The starting design is a nanobody modelled against a Methanosarcina protein of the protease inhibitor I42 family. Every structure and binding change here is computed, and none is measured.

Target sequence: MLKRPFTIQFPESPGTGFSWDIATTNGLEVMSERYVPCEEDTVDGGYRVWEIQVISCGSQRITGTCRKGNQIVSCFEISIDA

Starting nanobody sequence: QVQLQESGGGLEQPGGSLRLSCATSGVDLDDDNVGWYRQAPGKQRELVATFIGEDLIAYADFVEGRFTISRDNAKNTVYLQMNGLRPEDTAVYYCHALRYNEETDRLRGYWGQGTQVTVSS

The predicted pose of the binder on its target:
Amino acid sequence: MLKRPFTIQFPESPGTGFSWDIATTNGLEVMSERYVPCEEDTVDGGYRVWEIQVISCGSQRITGTCRKGNQIVSCFEISIDA
Amino acid sequence: QVQLQESGGGLEQPGGSLRLSCATSGVDLDDDNVGWYRQAPGKQRELVATFIGEDLIAYADFVEGRFTISRDNAKNTVYLQMNGLRPEDTAVYYCHALRYNEETDRLRGYWGQGTQVTVSS
């Protein structure tokens, strides 16, 4: 199934030293990345938000890496059938 | 009002299984991101698995196919089926909902109280 442009979001707390980055397969393009603060509670701080464009059909993946300094502390994978 | 209530935690042996439930109210399971995070003693909360809107699912790499997230929209419930449990899975598991507010262009996160999962070492 081909996907229209979409957004993904993950929690990221400023000042904790944790940050997310993503990589995509060639059929996806990262159109933007921004930080969106939480509306009320500072415990989470906010979210890292990416806008993703599907640019070719076929199986695609997004992999995410959370780091503290240079240490990788978590990873995720999203699979997309574009 | 958003409410998230976890259940299903407990004590298991390595290799065992548990099914966590998150009863939700005030959440749109097709539009909001709802999923599971965990926090072990001395560690930060970390993603386990989450729905991203209607049809995307993210899993943390440590899951390695052992856990499956699912939902029942008629019951407003999100589940985490946990198989092949390991001592490293010992943590408090939290339900998390993330809602986008179009008027403010802001996100709002909601957390449940958590359910303890303990896997004997």

Residues are numbered sequentially along each chain, not by an antibody scheme. The nanobody's CDR2 and nearby framework cover a hydrophobic patch formed by target Phe6, Ile8, Phe10, Phe76, Ile78 and Ile80. Its CDR3 lies across target Gln9, Val36, Glu39 and Tyr47. Each mutant is compared with the parent, the best design up to that point.

## Two CDR3 positions

What happens when N101K and G109D are made together?

Predicted binding is improved, and this mutant becomes the parent. Lys101 rests against target Glu39, where asparagine made a hydrogen bond. Gly109 reached target Tyr47 through its backbone, whereas Asp109 both hydrogen-bonds to it and lies against it. The binder's Leu107 also gains a backbone bond to target Pro37, though a few contacts elsewhere lapse. Neither edit can be credited alone.

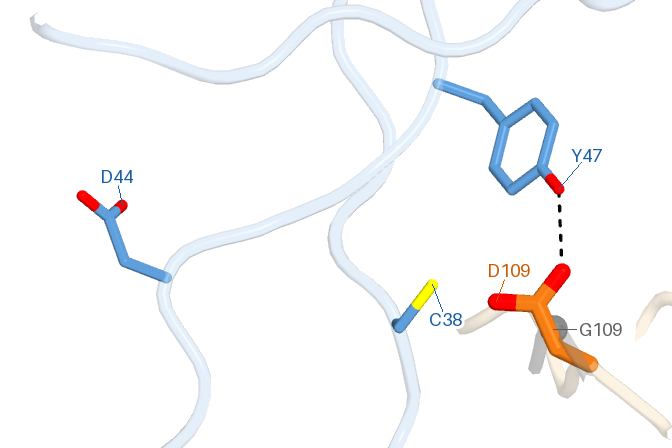
G109D near target Tyr47, with the old residue in gray, the new in orange and target residues in blue. Only one of the repeated predictions is pictured each time, with dashes for its possible hydrogen bonds; the text counts only contacts that most of the models share.

## Alanine at 52

How does I52A, in CDR2, fare?

It is computed to be unfavorable. Ile52 sits against target Ile8 and Ile78, which alanine only grazes. A methyl group probably leaves this hydrophobic site underfilled.

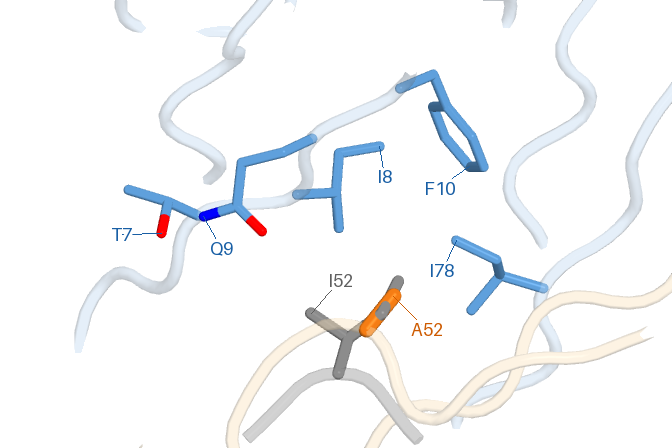
I52A beside target Ile8 and Ile78.

## Phenylalanine at 52

And what about I52F?

Here predicted binding is improved, and Phe52 is carried forward. The ring keeps the contacts with target Ile8 and Ile78 and extends to Gln9 and Phe10. Covering more of this largely nonpolar surface is the likely benefit.

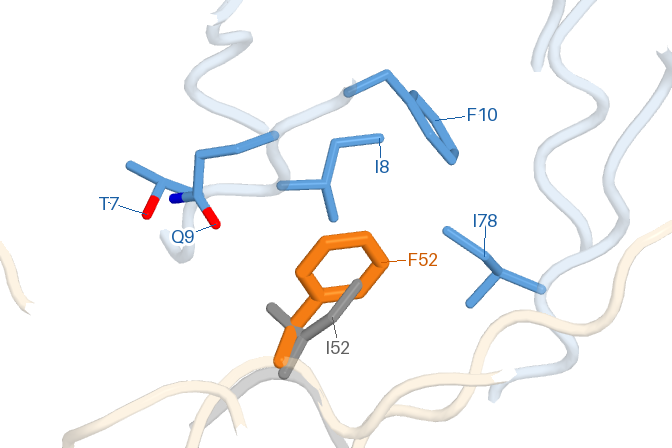
I52F among target Ile8, Gln9, Phe10 and Ile78.

## A leucine in each loop

What comes of L56I in CDR2 with L107Y in CDR3?

The pair is computed to be favorable and joins the parent. Ile56 stays against target Phe6 and Ile80 but loses Ile78. Tyr107 keeps leucine's contacts with target Val36 and Tyr47 and its backbone bonds to Pro37 and Glu39, while reaching Val49 and hydrogen-bonding to Gln9. A hydroxyl-tipped ring seems suited to this mixed polar and nonpolar site, although the edits are not separated here.

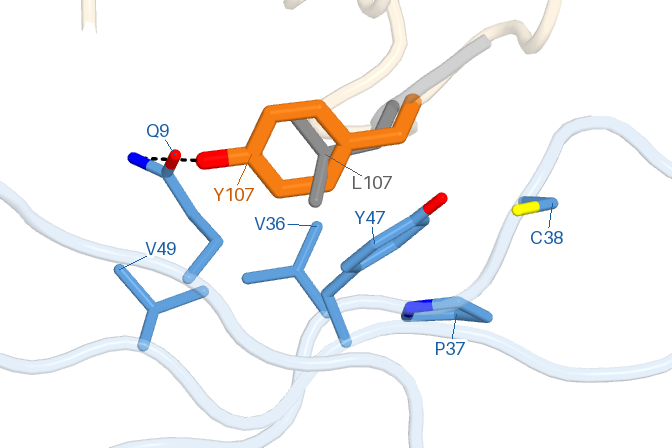
L107Y near target Gln9, Val36, Tyr47 and Val49.

## Positions 52 and 55

How does F52N with D55L compare?

Predicted binding is reduced. Asn52 hydrogen-bonds to target Gln9 and the Thr7 backbone, but gives up Phe10 and Ile78. Leu55 forfeits aspartate's salt bridge to target Lys3 and finds no lasting partner. The new hydrogen bonds apparently cannot repay the combined losses.

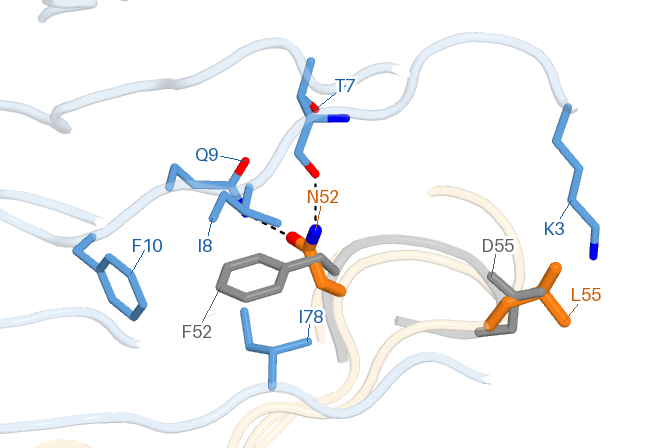
F52N and D55L with target Lys3, Thr7, Ile8 and Gln9.

## Positions 52 and 106

What do F52H and R106W do together?

They are computed to be strongly unfavorable. His52, smaller and more polar than phenylalanine, retains only target Ile8. Trp106 touches target Pro37 and Glu39 but loses Cys38, and it removes a positive charge from beside an acidic loop. Either edit could be responsible.

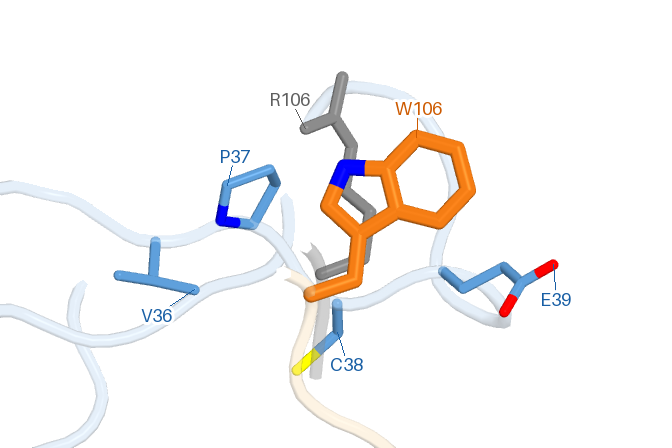
R106W beside target Pro37, Cys38 and Glu39.

## Glutamate at 105

What is the effect of D105E in CDR3?

Predicted binding is essentially unchanged, so the parent stays. Asp105 forms a salt bridge with target Arg34, whereas the longer glutamate merely brushes Val36. A new bridge from the binder's Arg108 to target Asp41 may compensate, or the original may contribute little.

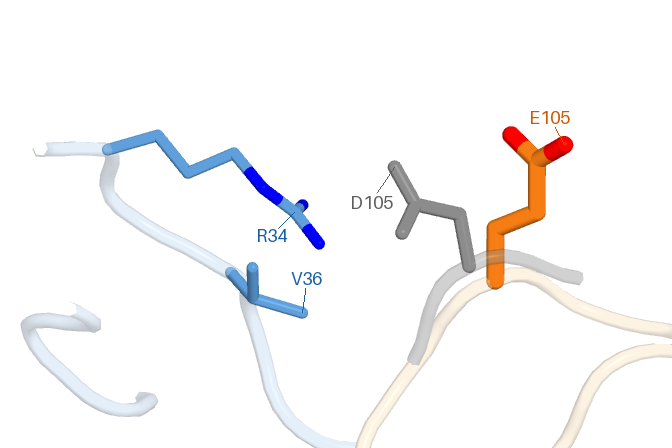
D105E near target Arg34 and Val36.

## Positions 52 and 59

Where does F52Y with Y59L leave the design?

Predicted binding is about the same, and neither edit is kept. Tyr52 retains target Ile8, Gln9 and Ile78, trading the Phe10 contact for a hydrogen bond to the Gln9 backbone. The binder's Asn33 loses its bond to target Gln9. Leu59 preserves the backbone bond to target Glu77, which needs no particular side chain.

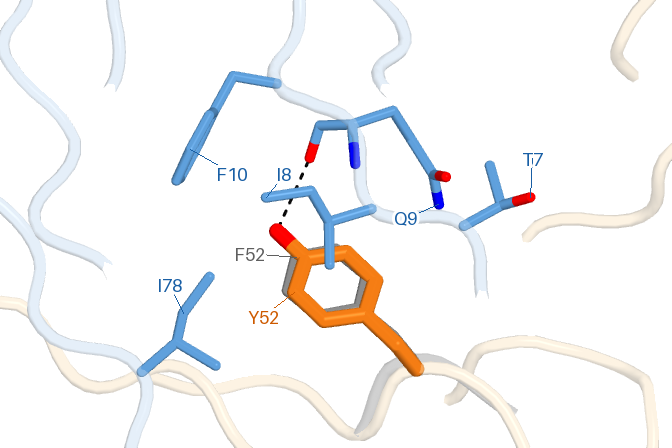
F52Y among target Ile8, Gln9, Phe10 and Ile78.

## Positions 107 and 109

What follows from Y107K and D109F?

Predicted binding is sharply reduced. The mutant cannot be placed reliably on the target, so its contacts are unknown. Both parent residues lie against target Tyr47, and Tyr107 also reaches Gln9, Val36 and Val49. Replacing both plausibly undermines CDR3's hold.

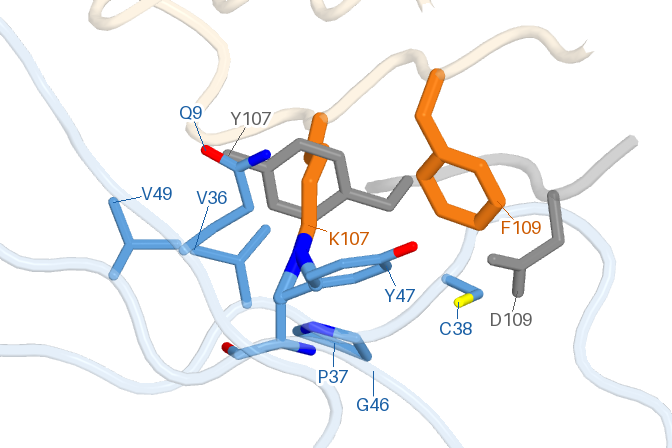
Y107K and D109F with target Gln9, Val36, Tyr47 and Val49.

## Positions 59 and 108

How does the design respond to Y59F and R108T?

The pair is computed to be roughly neutral and is not adopted. Phe59 maintains the backbone bond to target Glu77, and Thr108 only skims target Glu39, as arginine does. Neither side chain appears to bear much load.

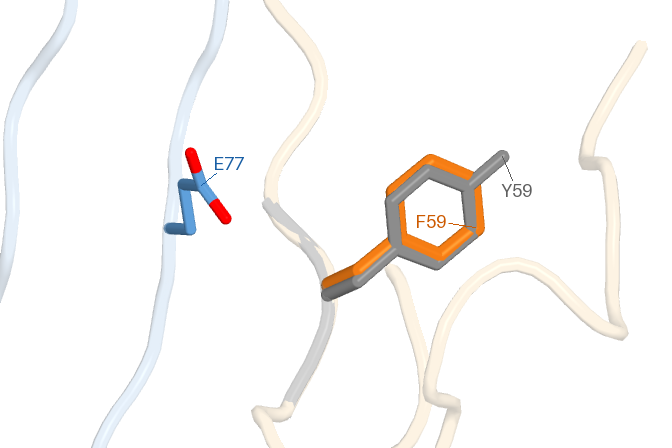
Y59F beside target Glu77.

## Glycine at 58

What does A58G do in CDR2?

With this edit predicted binding is improved, and Gly58 enters the parent. Alanine rests on target Ile78, while glycine makes only glancing contact. However, the binder's Thr50 and Phe52 now reach target Phe76, and its Leu98 regains target Gln9. Removing the methyl may let the neighboring side chains settle closer.

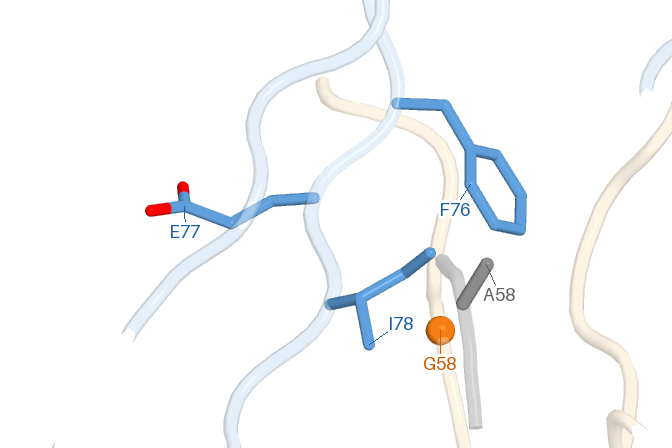
A58G next to target Phe76, Glu77 and Ile78.

## Positions 100 and 106

What is the result of Y100P with R106F?

The combination is computed to be highly unfavorable, and the nanobody shifts on the target. Pro100 loses tyrosine's faint contact with target Arg34 and Val36. Phe106 touches target Val36 and Glu39 but leaves Pro37 and Cys38, and framework Leu47 slips off target Phe10 and Phe76. Proline may distort CDR3, or arginine may be missed.

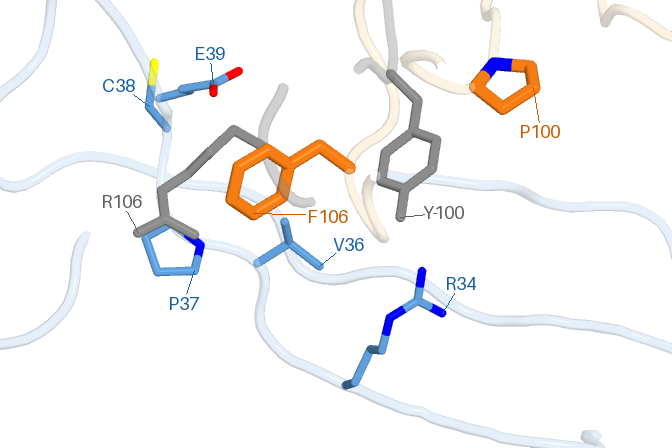
R106F and Y100P along target Arg34, Val36, Pro37, Cys38 and Glu39.

## Positions 57 and 58

How do the adjacent edits I57F and G58N fare?

Together they leave predicted binding reduced. Phe57, like isoleucine, hardly meets the target. Asn58 presses against target Ile78, while the binder's Leu47 loses target Phe10 and Phe76, and its Thr50 loses Phe76 too. A side chain at 58 may prop the surfaces apart, though Phe57 could share the cost.

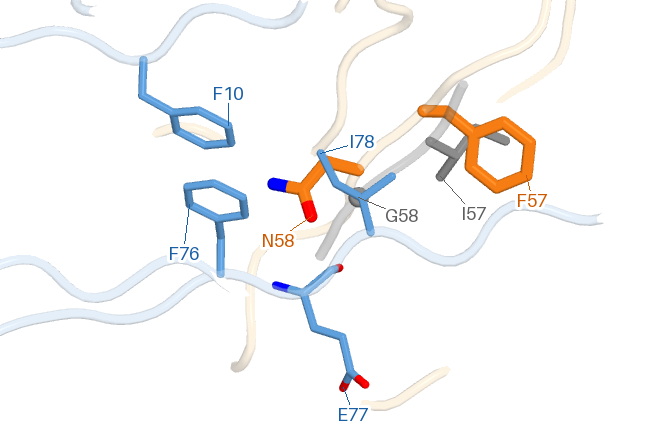
G58N and I57F near target Phe10, Phe76, Glu77 and Ile78.

## Leucine at 56

What if I56L restores the starting residue?

Predicted binding is practically unchanged, and Ile56 stays. Leucine regains target Ile78 while keeping Phe6 and Ile80, so either aliphatic shape seems to fit. This suggests that L107Y supplied most of the gain when it arrived with L56I.

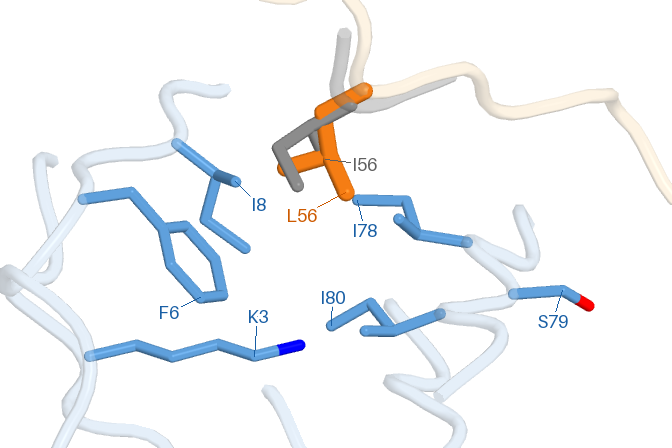
I56L among target Phe6, Ile78 and Ile80.

## Positions 104 and 109

What do T104S and D109N bring?

They leave predicted binding much as it was and are not kept. Ser104, like threonine, only brushes target Glu39. Asn109 reproduces aspartate's hydrogen bond and close contact with target Tyr47, suggesting that shape and hydrogen bonding matter more here than charge.

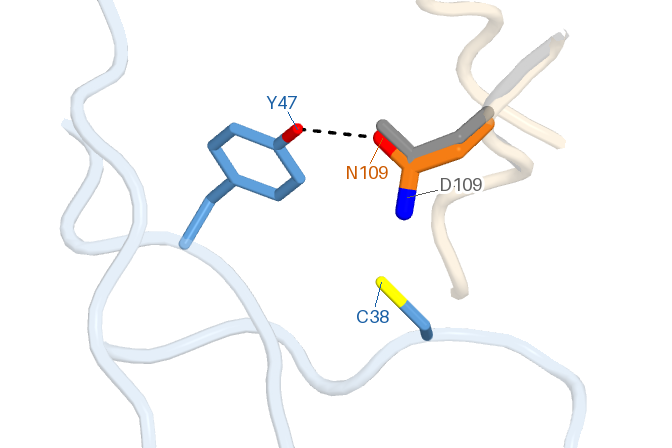
D109N beside target Cys38 and Tyr47.

## Positions 59 and 107

How does Y59E combined with Y107T turn out?

This mutant is computed to be unfavorable. Glu59 keeps the backbone bond to target Glu77. Thr107 retains its backbone bonds and touches target Val36 and Tyr47, but no longer reaches Gln9 or Val49. That lost reach is a likely cause, though placing an acid near target Glu77 may also cost something.

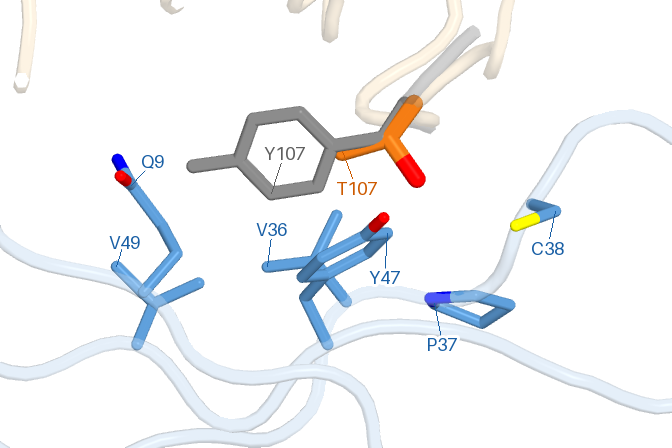
Y107T near target Gln9, Val36, Tyr47 and Val49.

## Positions 52 and 109

What happens with F52W and D109G?

Predicted binding is reduced. Trp52 holds target Ile8, Phe76 and Ile78 but loses Gln9, so the larger ring adds no partner. Gly109 has no steady hold on target Tyr47. The penalty cannot be assigned to either edit alone.

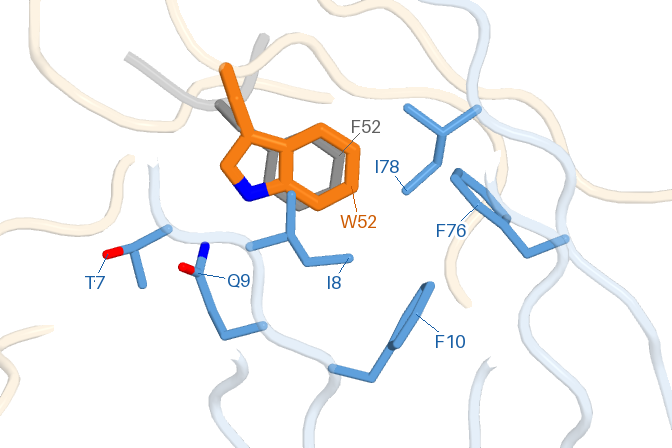
F52W among target Ile8, Gln9, Phe76 and Ile78.

## Tyrosine at 98

What does L98Y do in CDR3?

Predicted binding is greatly reduced. Tyr98 touches target Gln9 and Tyr47 just as leucine does, but the binder's Tyr107 loses target Val49 and Gln9, hydrogen bond included. The new ring probably crowds Tyr107 out of its site.

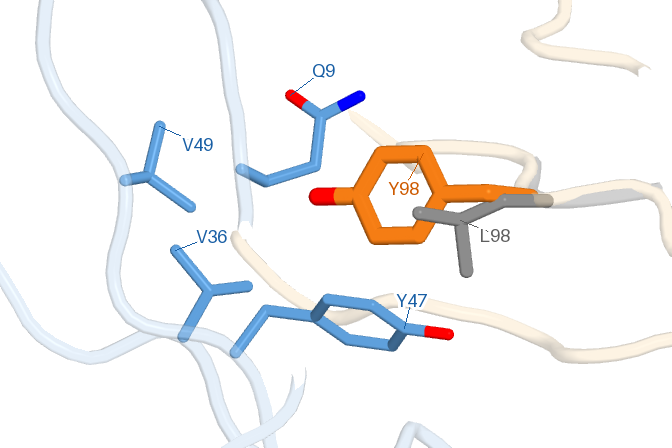
L98Y near target Gln9, Val36, Tyr47 and Val49.

## The resulting design

The best design overall is the parent established by A58G, carrying I52F, L56I, A58G, N101K, L107Y and G109D. Its predicted binding is greatly improved over the start, and its interface is modelled with confidence.

Final sequence: QVQLQESGGGLEQPGGSLRLSCATSGVDLDDDNVGWYRQAPGKQRELVATFFGEDIIGYADFVEGRFTISRDNAKNTVYLQMNGLRPEDTAVYYCHALRYKEETDRYRDYWGQGTQVTVSS

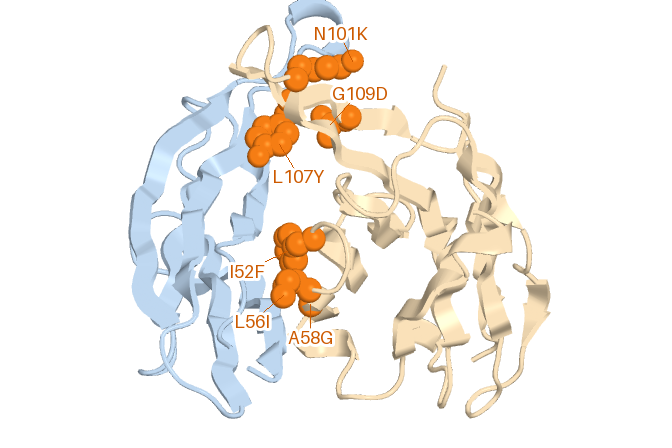
The whole final complex, with the target in pale blue, the binder in pale orange and side chains that differ from the start as orange spheres.

## What the target wants

On the hydrophobic patch around target Ile8, Phe76 and Ile78, the predictions favor phenylalanine at binder position 52, with tyrosine apparently tolerated. They favor isoleucine or leucine at 56, and glycine at 58, where it seems to make room for its neighbors. Position 59 binds through its backbone and accepts tyrosine, phenylalanine or leucine.

In CDR3, they favor Tyr107 spanning target Gln9, Val36, Tyr47 and Val49, with the compact Leu98 beside it and aspartate or asparagine at 109 bonding to target Tyr47. Positions 104, 105 and 108 tolerate the substitutions tried.

The clearest things to avoid are alanine at 52 and tyrosine at 98. Paired edits also argue, less certainly, against asparagine, histidine or tryptophan at 52, asparagine at 58, aromatic replacements for Arg106, and giving up the ring at 107 or the polar side chain at 109.